Designing a minibinder against a bacterial ABM domain protein

The target is an ABM domain-containing protein from the Terrabacteria group, possibly a single domain of it.

Target sequence: MGSSMIRYQVRPGRADENVALIEAVYAQLAAERPEGIHYATFRLPDGVSFMHIVIDSDQPGRILGELAAFKAFVGEIDSRCEEPPIATELTLVGSYAVAS

Starting binder, 88 residues: GSPIFFFLKYYYYLRNGRKIAIVRISDSEDFSSGIFYLFVQLKDGNYLMFAFVNEESRERFRKLLKRYGISEEEIDEIEEIVDEYAKR

Predicted starting complex, target first:
């Protein structure tokens, strides 16, 4: 059972663009409702930092990578970020579902 | 029908023990399009994540790796591995 956190900061002025790309990912997820993934994205208080959590996926990049909206989101992420995103492997200690 | 996707995930250890991972997801068997991730492990156990490493982004890629303390020898090894999987 695998879990990951990805954290990054977008360049000044690129946050709204980043949010729009993320919103398209969640629209596709809501329409297709793939099984086997729990995924959440947060915009931090500075307005330019983002954190994504993938929970309970053995291969967290596979399900998302099959979404056209996720390909669009990730395809130019390096240009939106001065520093590379940081990925952290997590051990799930507990979870509680949140209705969305 | 559901589209067919090709998925590759490989872990490598460089000669000095640094771990990297490559993840490719494509709708073509030759991986000419799709998602490519490179993860390079740092000393604290976290990974730098690069969504694309190609000729246009290669200089930025090398600059960032050096900034995070990855040696020229390690970068050369990583590029050899990346080049092998970019041709698949």
């Amino acid at each position: 059972m695998g879990s990951s956190m990805i954290r990054y900061q977008v360049r000044p002025g690129r946050a709204d663009e980043n949010v729009a790309l993320i919103e398209a990912v969640y629209a596709q997820l809501a329409a297709e409702r793939p099984e086997g993934i729990h995924y959440a994205t947060f915009r931090l208080p500075d307005g330019v930092s983002f954190m994504h959590i993938v929970i309970d996926s053995d291969q967290p990049g596979r399900i998302l990578g099959e979404l056209a909206a996720f390909k669009a989101f990730v395809g130019e992420i390096d240009s939106r970020c001065e520093e590379p995103p940081i990925a952290t492997e997590l051990t799930l200690v507990g979870s509680y579902a949140v209705a969305s | 029908g559901s589209p067919i996707f090709f998925f590759l995930k490989y872990y490598y250890y460089l000669r000095n023990g640094r771990k990297i991972a490559i993840v490719r997801i494509s709708d073509s068997e030759d991986f000419s399009s799709g998602i490519f991730y490179l993860f390079v492990q740092l000393k604290d156990g976290n990974y730098l994540m690069f969504a694309f490493v190609n000729e246009e982004s290669r200089e930025r890629f090398r600059k960032l790796l050096k900034r995070y303390g990855i040696s020229e020898e390690e970068i050369d090894e990583i590029e050899e591995i990346v080049d092998e999987y970019a041709k698949r």

The target's site combines a strand, Ile86 to Glu89, the acidic loop leading into it through Pro84 and Pro85, and a helical surface from Arg62 to Asp78. The binder's fourth strand pairs with target Pro85 and Ala87, while its first helix lies against the loop. All complexes here are models, and the binding outcomes are predicted from them, without measurement.

Each variant is compared with the template, the best design so far. Mutated residues always belong to the binder.

1. Histidine replaces Leu48 and glutamine replaces Leu64, both of which rest against target Pro84. The predicted effect is strongly negative. The model cannot place this binder with confidence, so there are no contacts to read. Making both sides of a nonpolar contact around the proline ring more polar is a plausible cause.

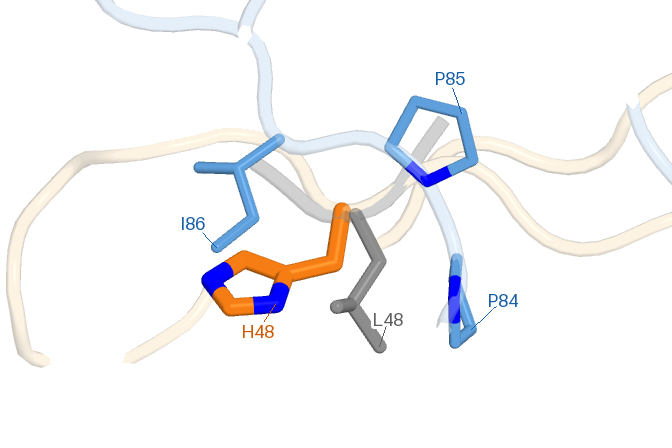
Histidine in place of Leu48 near target Pro84, Pro85 and Ile86, with the old side chain gray, the new one orange and target residues blue. Here and below, any dashes link polar atoms that lie close in one sampled model; the description keeps to bonds found in a majority of the models.

2. This variant has glutamate in place of Phe7, which touches target Gln59, and aspartate in place of Arg60, which hydrogen-bonds to the backbone of target Asp78 and Cys81. It is inferior by the score. Glu7 keeps Gln59 and bonds to the target's Arg62 backbone, but Asp60 disengages. A short acid probably suits this acidic region poorly, though either mutation could contribute.

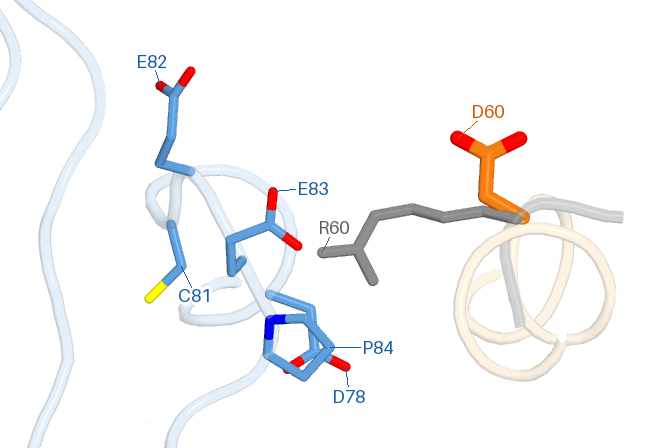
Aspartate in place of Arg60, with target Asp78, Cys81, Glu82 and Glu83.

3. Tyrosine replaces Phe5, which has no lasting contact, and tryptophan replaces Ile25, which covers target Gly61 and Gly65. The score is essentially unchanged. Tyr5 reaches target Glu66, while Trp25 retains only Gly65, so extra bulk brings no evident benefit.

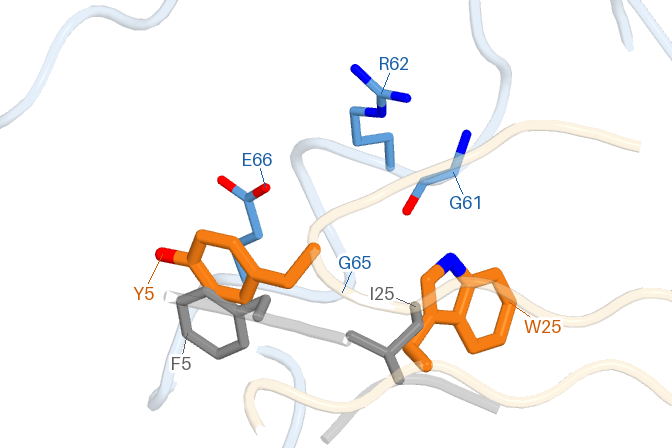
Tryptophan in place of Ile25 and tyrosine in place of Phe5, with target Gly61, Gly65 and Glu66.

4. Valines replace Phe5 and Ala51, whose backbone hydrogen-bonds to target Asp78, and phenylalanine replaces Leu48 beside target Pro84. This is expected to be a weaker binder. Val5 meets target Glu66 and Phe48 adds Ile86, but Val51 loses its hydrogen bond and only grazes the helix. Binder Tyr37, Arg60 and Tyr68 also shed contacts, suggesting a less well seated interface.

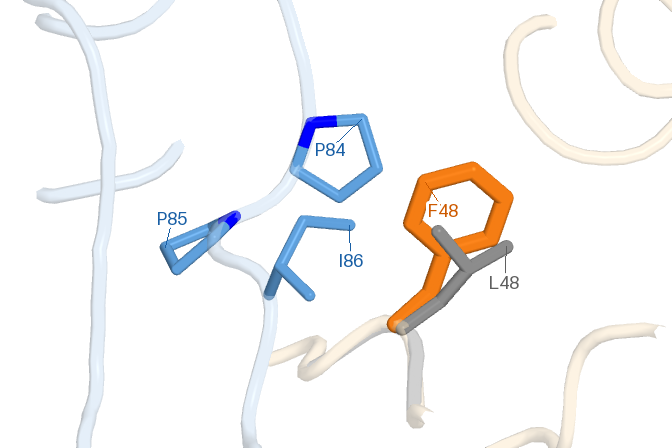
Phenylalanine in place of Leu48, with target Pro84, Pro85 and Ile86.

5. Histidine goes in place of Phe50, another neighbor of target Pro84, and glutamine in place of Ala51, by target Asp78. The variant is far inferior by the score. His50 leaves the proline to hydrogen-bond with Asp78, Gln51 merely brushes the helix, and binder Arg60 loses target Cys81. The new polar bond apparently cannot repay the lost contacts.

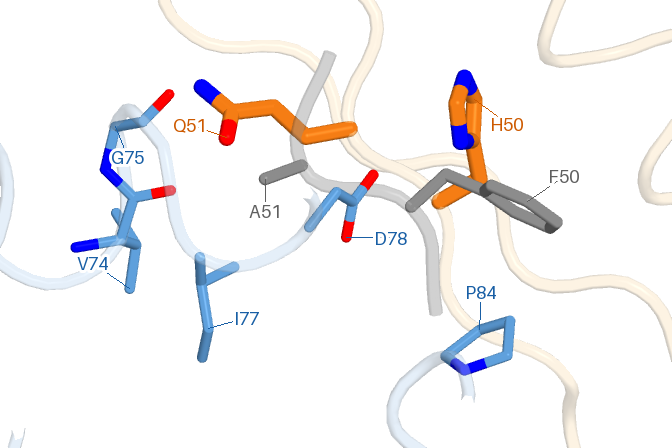
Glutamine in place of Ala51 and histidine in place of Phe50, with target Val74, Asp78 and Pro84.

6. Glycine replaces the unengaged Phe5, leucine replaces Phe52, which lies over target Gly75, and phenylalanine replaces Leu64 at target Pro84. The predicted effect is neutral. Leu52 loses contact, while Phe64 spans target Glu83 and Pro84 as binder Tyr68 leaves the proline. Binder Arg60 gains a salt bridge to target Asp78, so gains and losses may cancel.

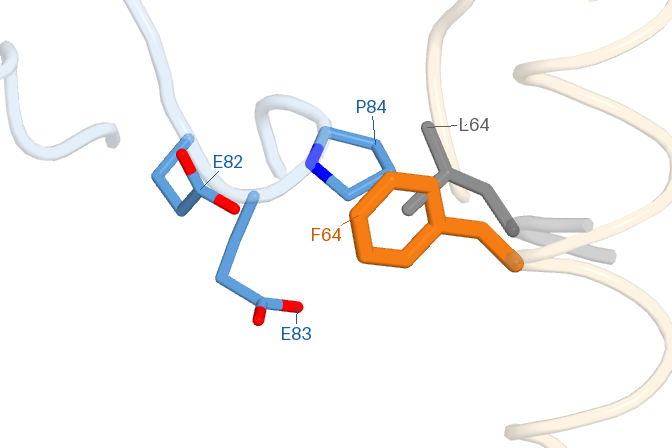
Phenylalanine in place of Leu64, with target Glu82, Glu83 and Pro84.

7. Here tyrosine replaces Arg24, outside the interface, leucine replaces Tyr37, against target Val74, and arginine replaces Met49, paired with target Pro85. Predicted binding stays about level. Tyr24 remains unengaged and Leu37 hardly reaches Val74. Arg49 preserves the pairing, presumably because that hydrogen bond uses only backbone atoms.

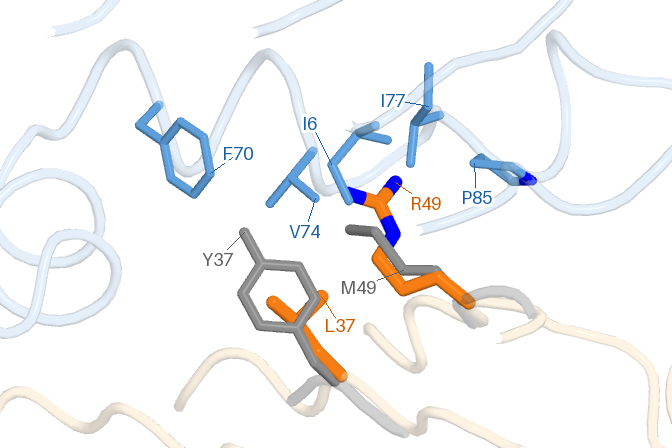
Arginine in place of Met49 and leucine in place of Tyr37, with target Ile6, Val74 and Pro85.

8. Asparagine replaces Phe61 and serine replaces Lys87, neither of which holds a target contact. The variant scores much like the template. Both new residues also stay clear of the target, which probably explains the indifference, although binder Arg60 again bridges to target Asp78.

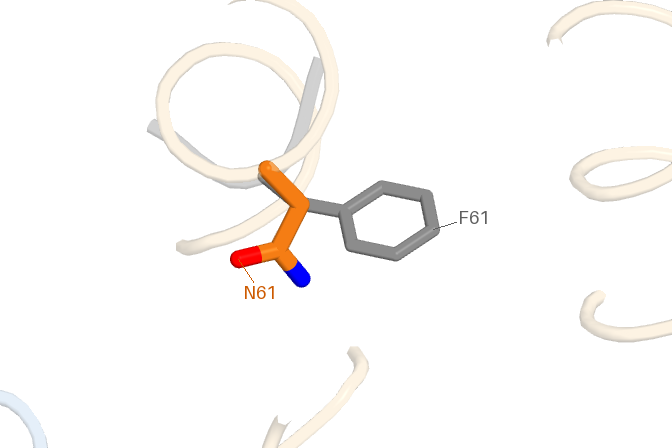
Asparagine in place of Phe61, with no target residue near enough to draw.

9. Histidine replaces Phe7, by target Gln59; methionine replaces Ile35, which contacts target Gly65, Phe70, Lys71 and Val74; and leucine replaces Phe52, over target Gly75. No real change in affinity is predicted. His7 shifts to target Arg62 and hydrogen-bonds to Glu66, perhaps compensating as Met35 gives up Phe70 and Val74 and Leu52 disengages.

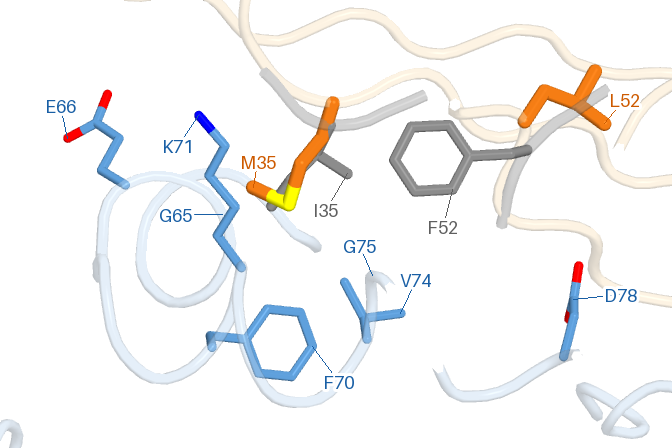
Methionine in place of Ile35 and leucine in place of Phe52, with target Gly65, Phe70, Lys71, Val74 and Gly75.

10. Tyrosine replaces Ile25, over target Gly61 and Gly65; asparagine replaces Leu64, on target Pro84; and lysine replaces Arg67, salt-bridged to target Glu83. The result is about even by the score. Tyr25 loses contact, but Lys67 keeps the bridge and Asn64 still meets the proline. Position 64 can thus accept a polar residue, casting more suspicion on His48 in variant 1.

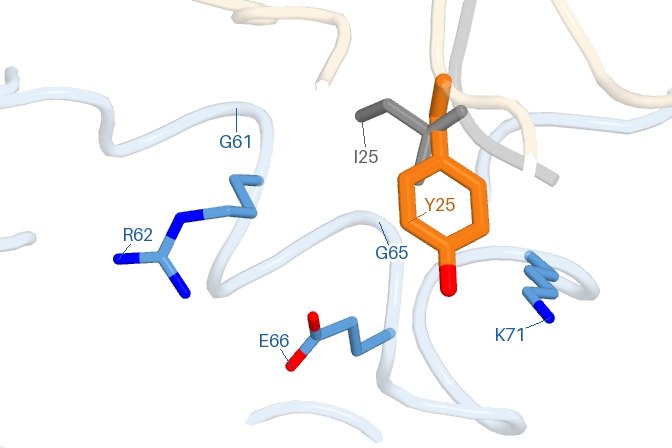
Tyrosine in place of Ile25, with target Gly61, Arg62 and Gly65.

11. Tyrosine replaces Phe39, against target Ala87; leucine replaces Met49, at target Pro85; and phenylalanine replaces Ala51, backbone-bonded to target Asp78. This is expected to be a stronger binder, and it becomes the template. Tyr39 keeps Ala87, Leu49 retains the pairing and adds target Ile6, and Phe51 trades its hydrogen bond for target Val74 and Ile77. Binder Tyr37 moves from Val74 to target Phe70 and Gly61, bonding to the glycine's backbone. Greater hydrophobic burial is the likely reason, with a ring reaching what valine and glutamine only grazed, but no mutation is isolated.

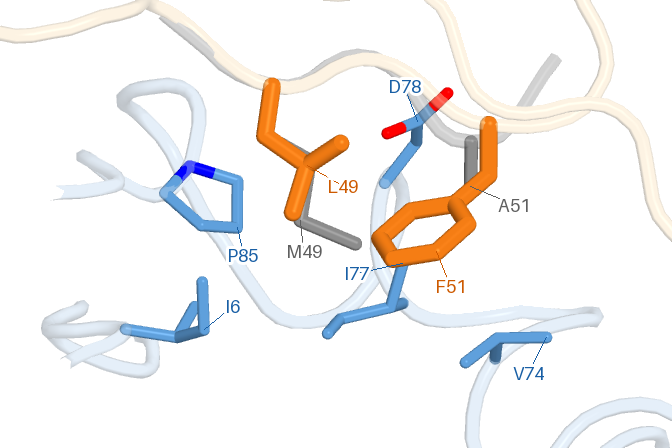
Leucine in place of Met49 and phenylalanine in place of Ala51, with target Ile6, Val74, Ile77 and Pro85.

12. Asparagine replaces Phe5, which now touches target Glu66, and isoleucine replaces Leu64, on target Pro84. The predicted effect is negligible. Both contacts survive, consistent with the tolerance these positions have shown.

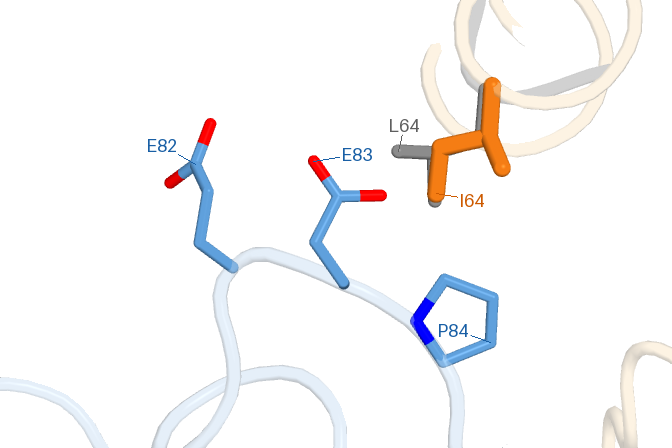
Isoleucine in place of Leu64, with target Glu82, Glu83 and Pro84.

13. Tyrosine goes in place of Phe7, now against target Gln59 and Arg62, and methionine in place of Tyr37, at target Gly61 and Phe70. The variant is superior by the score, and both mutations enter the template. Tyr7 keeps the same partners, while Met37 loses the hydrogen bond and only skims target Pro60 and Gly61. The contacts do not explain the gain.

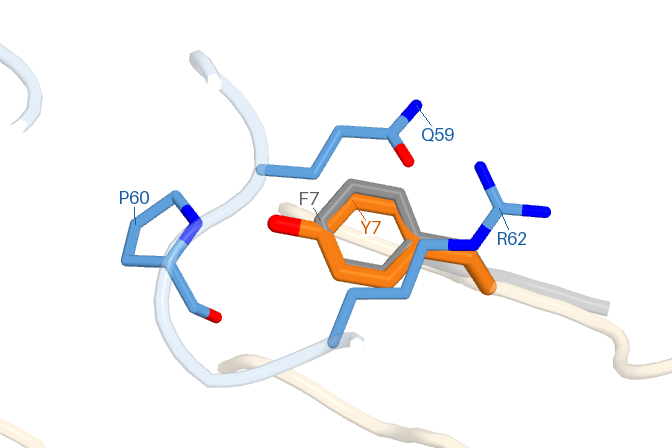
Tyrosine in place of Phe7, with target Gln59, Pro60 and Arg62.

14. Serine replaces Tyr47, which pairs with target Ala87 and leans on Glu89, and phenylalanine replaces Leu64 at target Pro84. The predicted effect is negative. Ser47 keeps the backbone bond but loses Glu89. Phe64 adds target Glu83, while binder Arg67 loses its bridge to Glu82. Since Phe64 was tolerated in variant 6, albeit on another template, serine is the likelier cause.

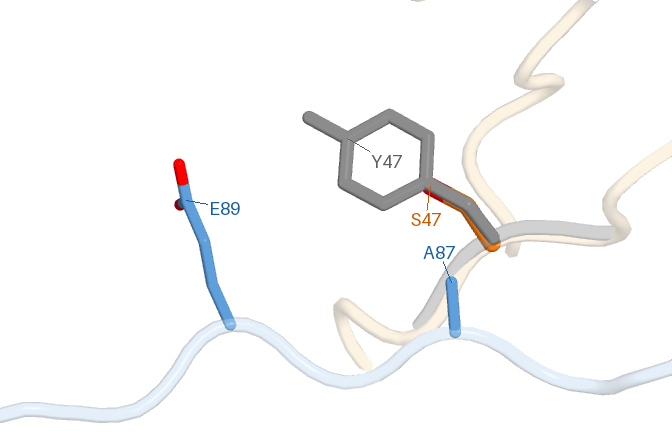
Serine in place of Tyr47, with target Ala87 and Glu89.

15. Methionine replaces Phe50 and alanine replaces Leu64, both in contact with target Pro84. A weaker binder is expected. Ala64 still touches the proline, but Met50 leaves it, and binder Tyr7, Ile25 and Tyr47 each lose contact with a partner. As in variant 5, losing the phenyl ring probably matters, though the smaller alanine may contribute.

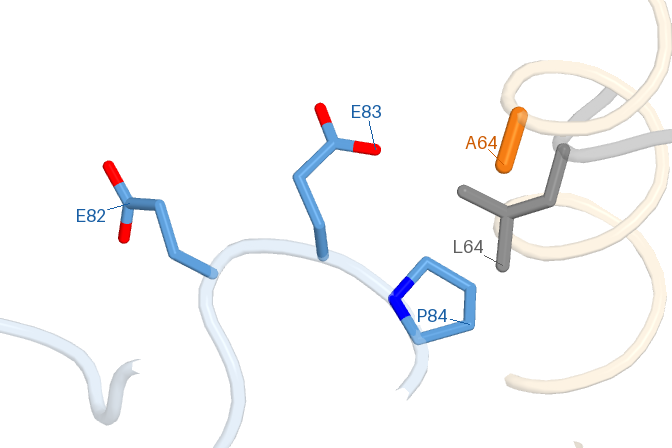
Alanine in place of Leu64, with target Glu82, Glu83 and Pro84.

16. Lysine replaces Ser33, which grazes target Lys71; serine replaces Tyr47, at target Ala87 and Glu89; and arginine replaces Glu80, outside the interface. This variant is inferior by the score. Neither basic residue engages the target, and Ser47 again keeps the pairing while losing Glu89. The recurrence suggests that the tyrosine side chain contributes in its own right.

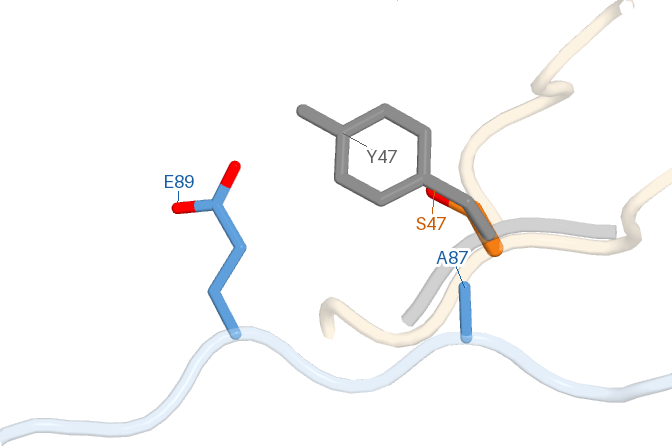
Serine in place of Tyr47, beside target Ala87 and Glu89.

The best design is variant 13, which carries Tyr7, Met37, Tyr39, Leu49 and Phe51. It is predicted to bind more strongly than the start, with a confidently modeled interface.

Final sequence: GSPIFFYLKYYYYLRNGRKIAIVRISDSEDFSSGIFMLYVQLKDGNYLLFFFVNEESRERFRKLLKRYGISEEEIDEIEEIVDEYAKR

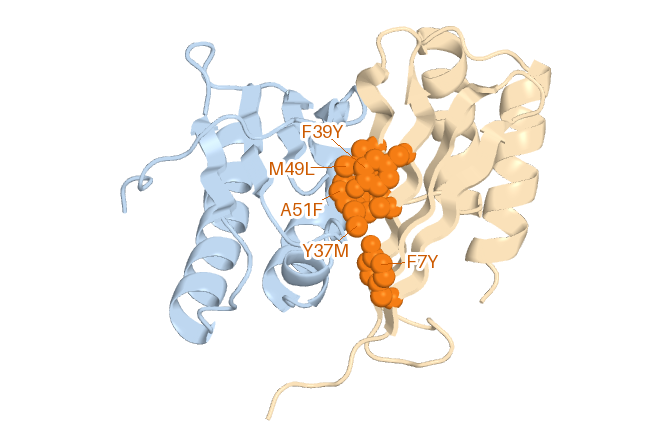
The whole final complex, with the target pale blue, the binder pale orange and side chains that differ from the start as orange spheres.

For this target, the predictions favor a binder strand whose backbone pairs with target Ala87 and Pro85 through positions 47 and 49, with tyrosine at 47 reaching target Glu89. They favor binder Leu48 and Phe50 around target Pro84, and hydrophobic side chains beside them: Leu49 toward target Ile6, and Phe51 on target Val74 and Ile77. The target's acidic stretch, Asp78 to Glu83, appears to suit basic residues at binder positions 60 and 67. Tyr7, Met37 and Tyr39 accompany predicted gains without individual credit, while binder positions 5, 25, 52 and 64 tolerate some variation.

Although mutations were always tested in combination, the predictions argue against histidine or phenylalanine at binder position 48, losing Phe50, valine or glutamine at 51, serine at 47, and an acid at 60.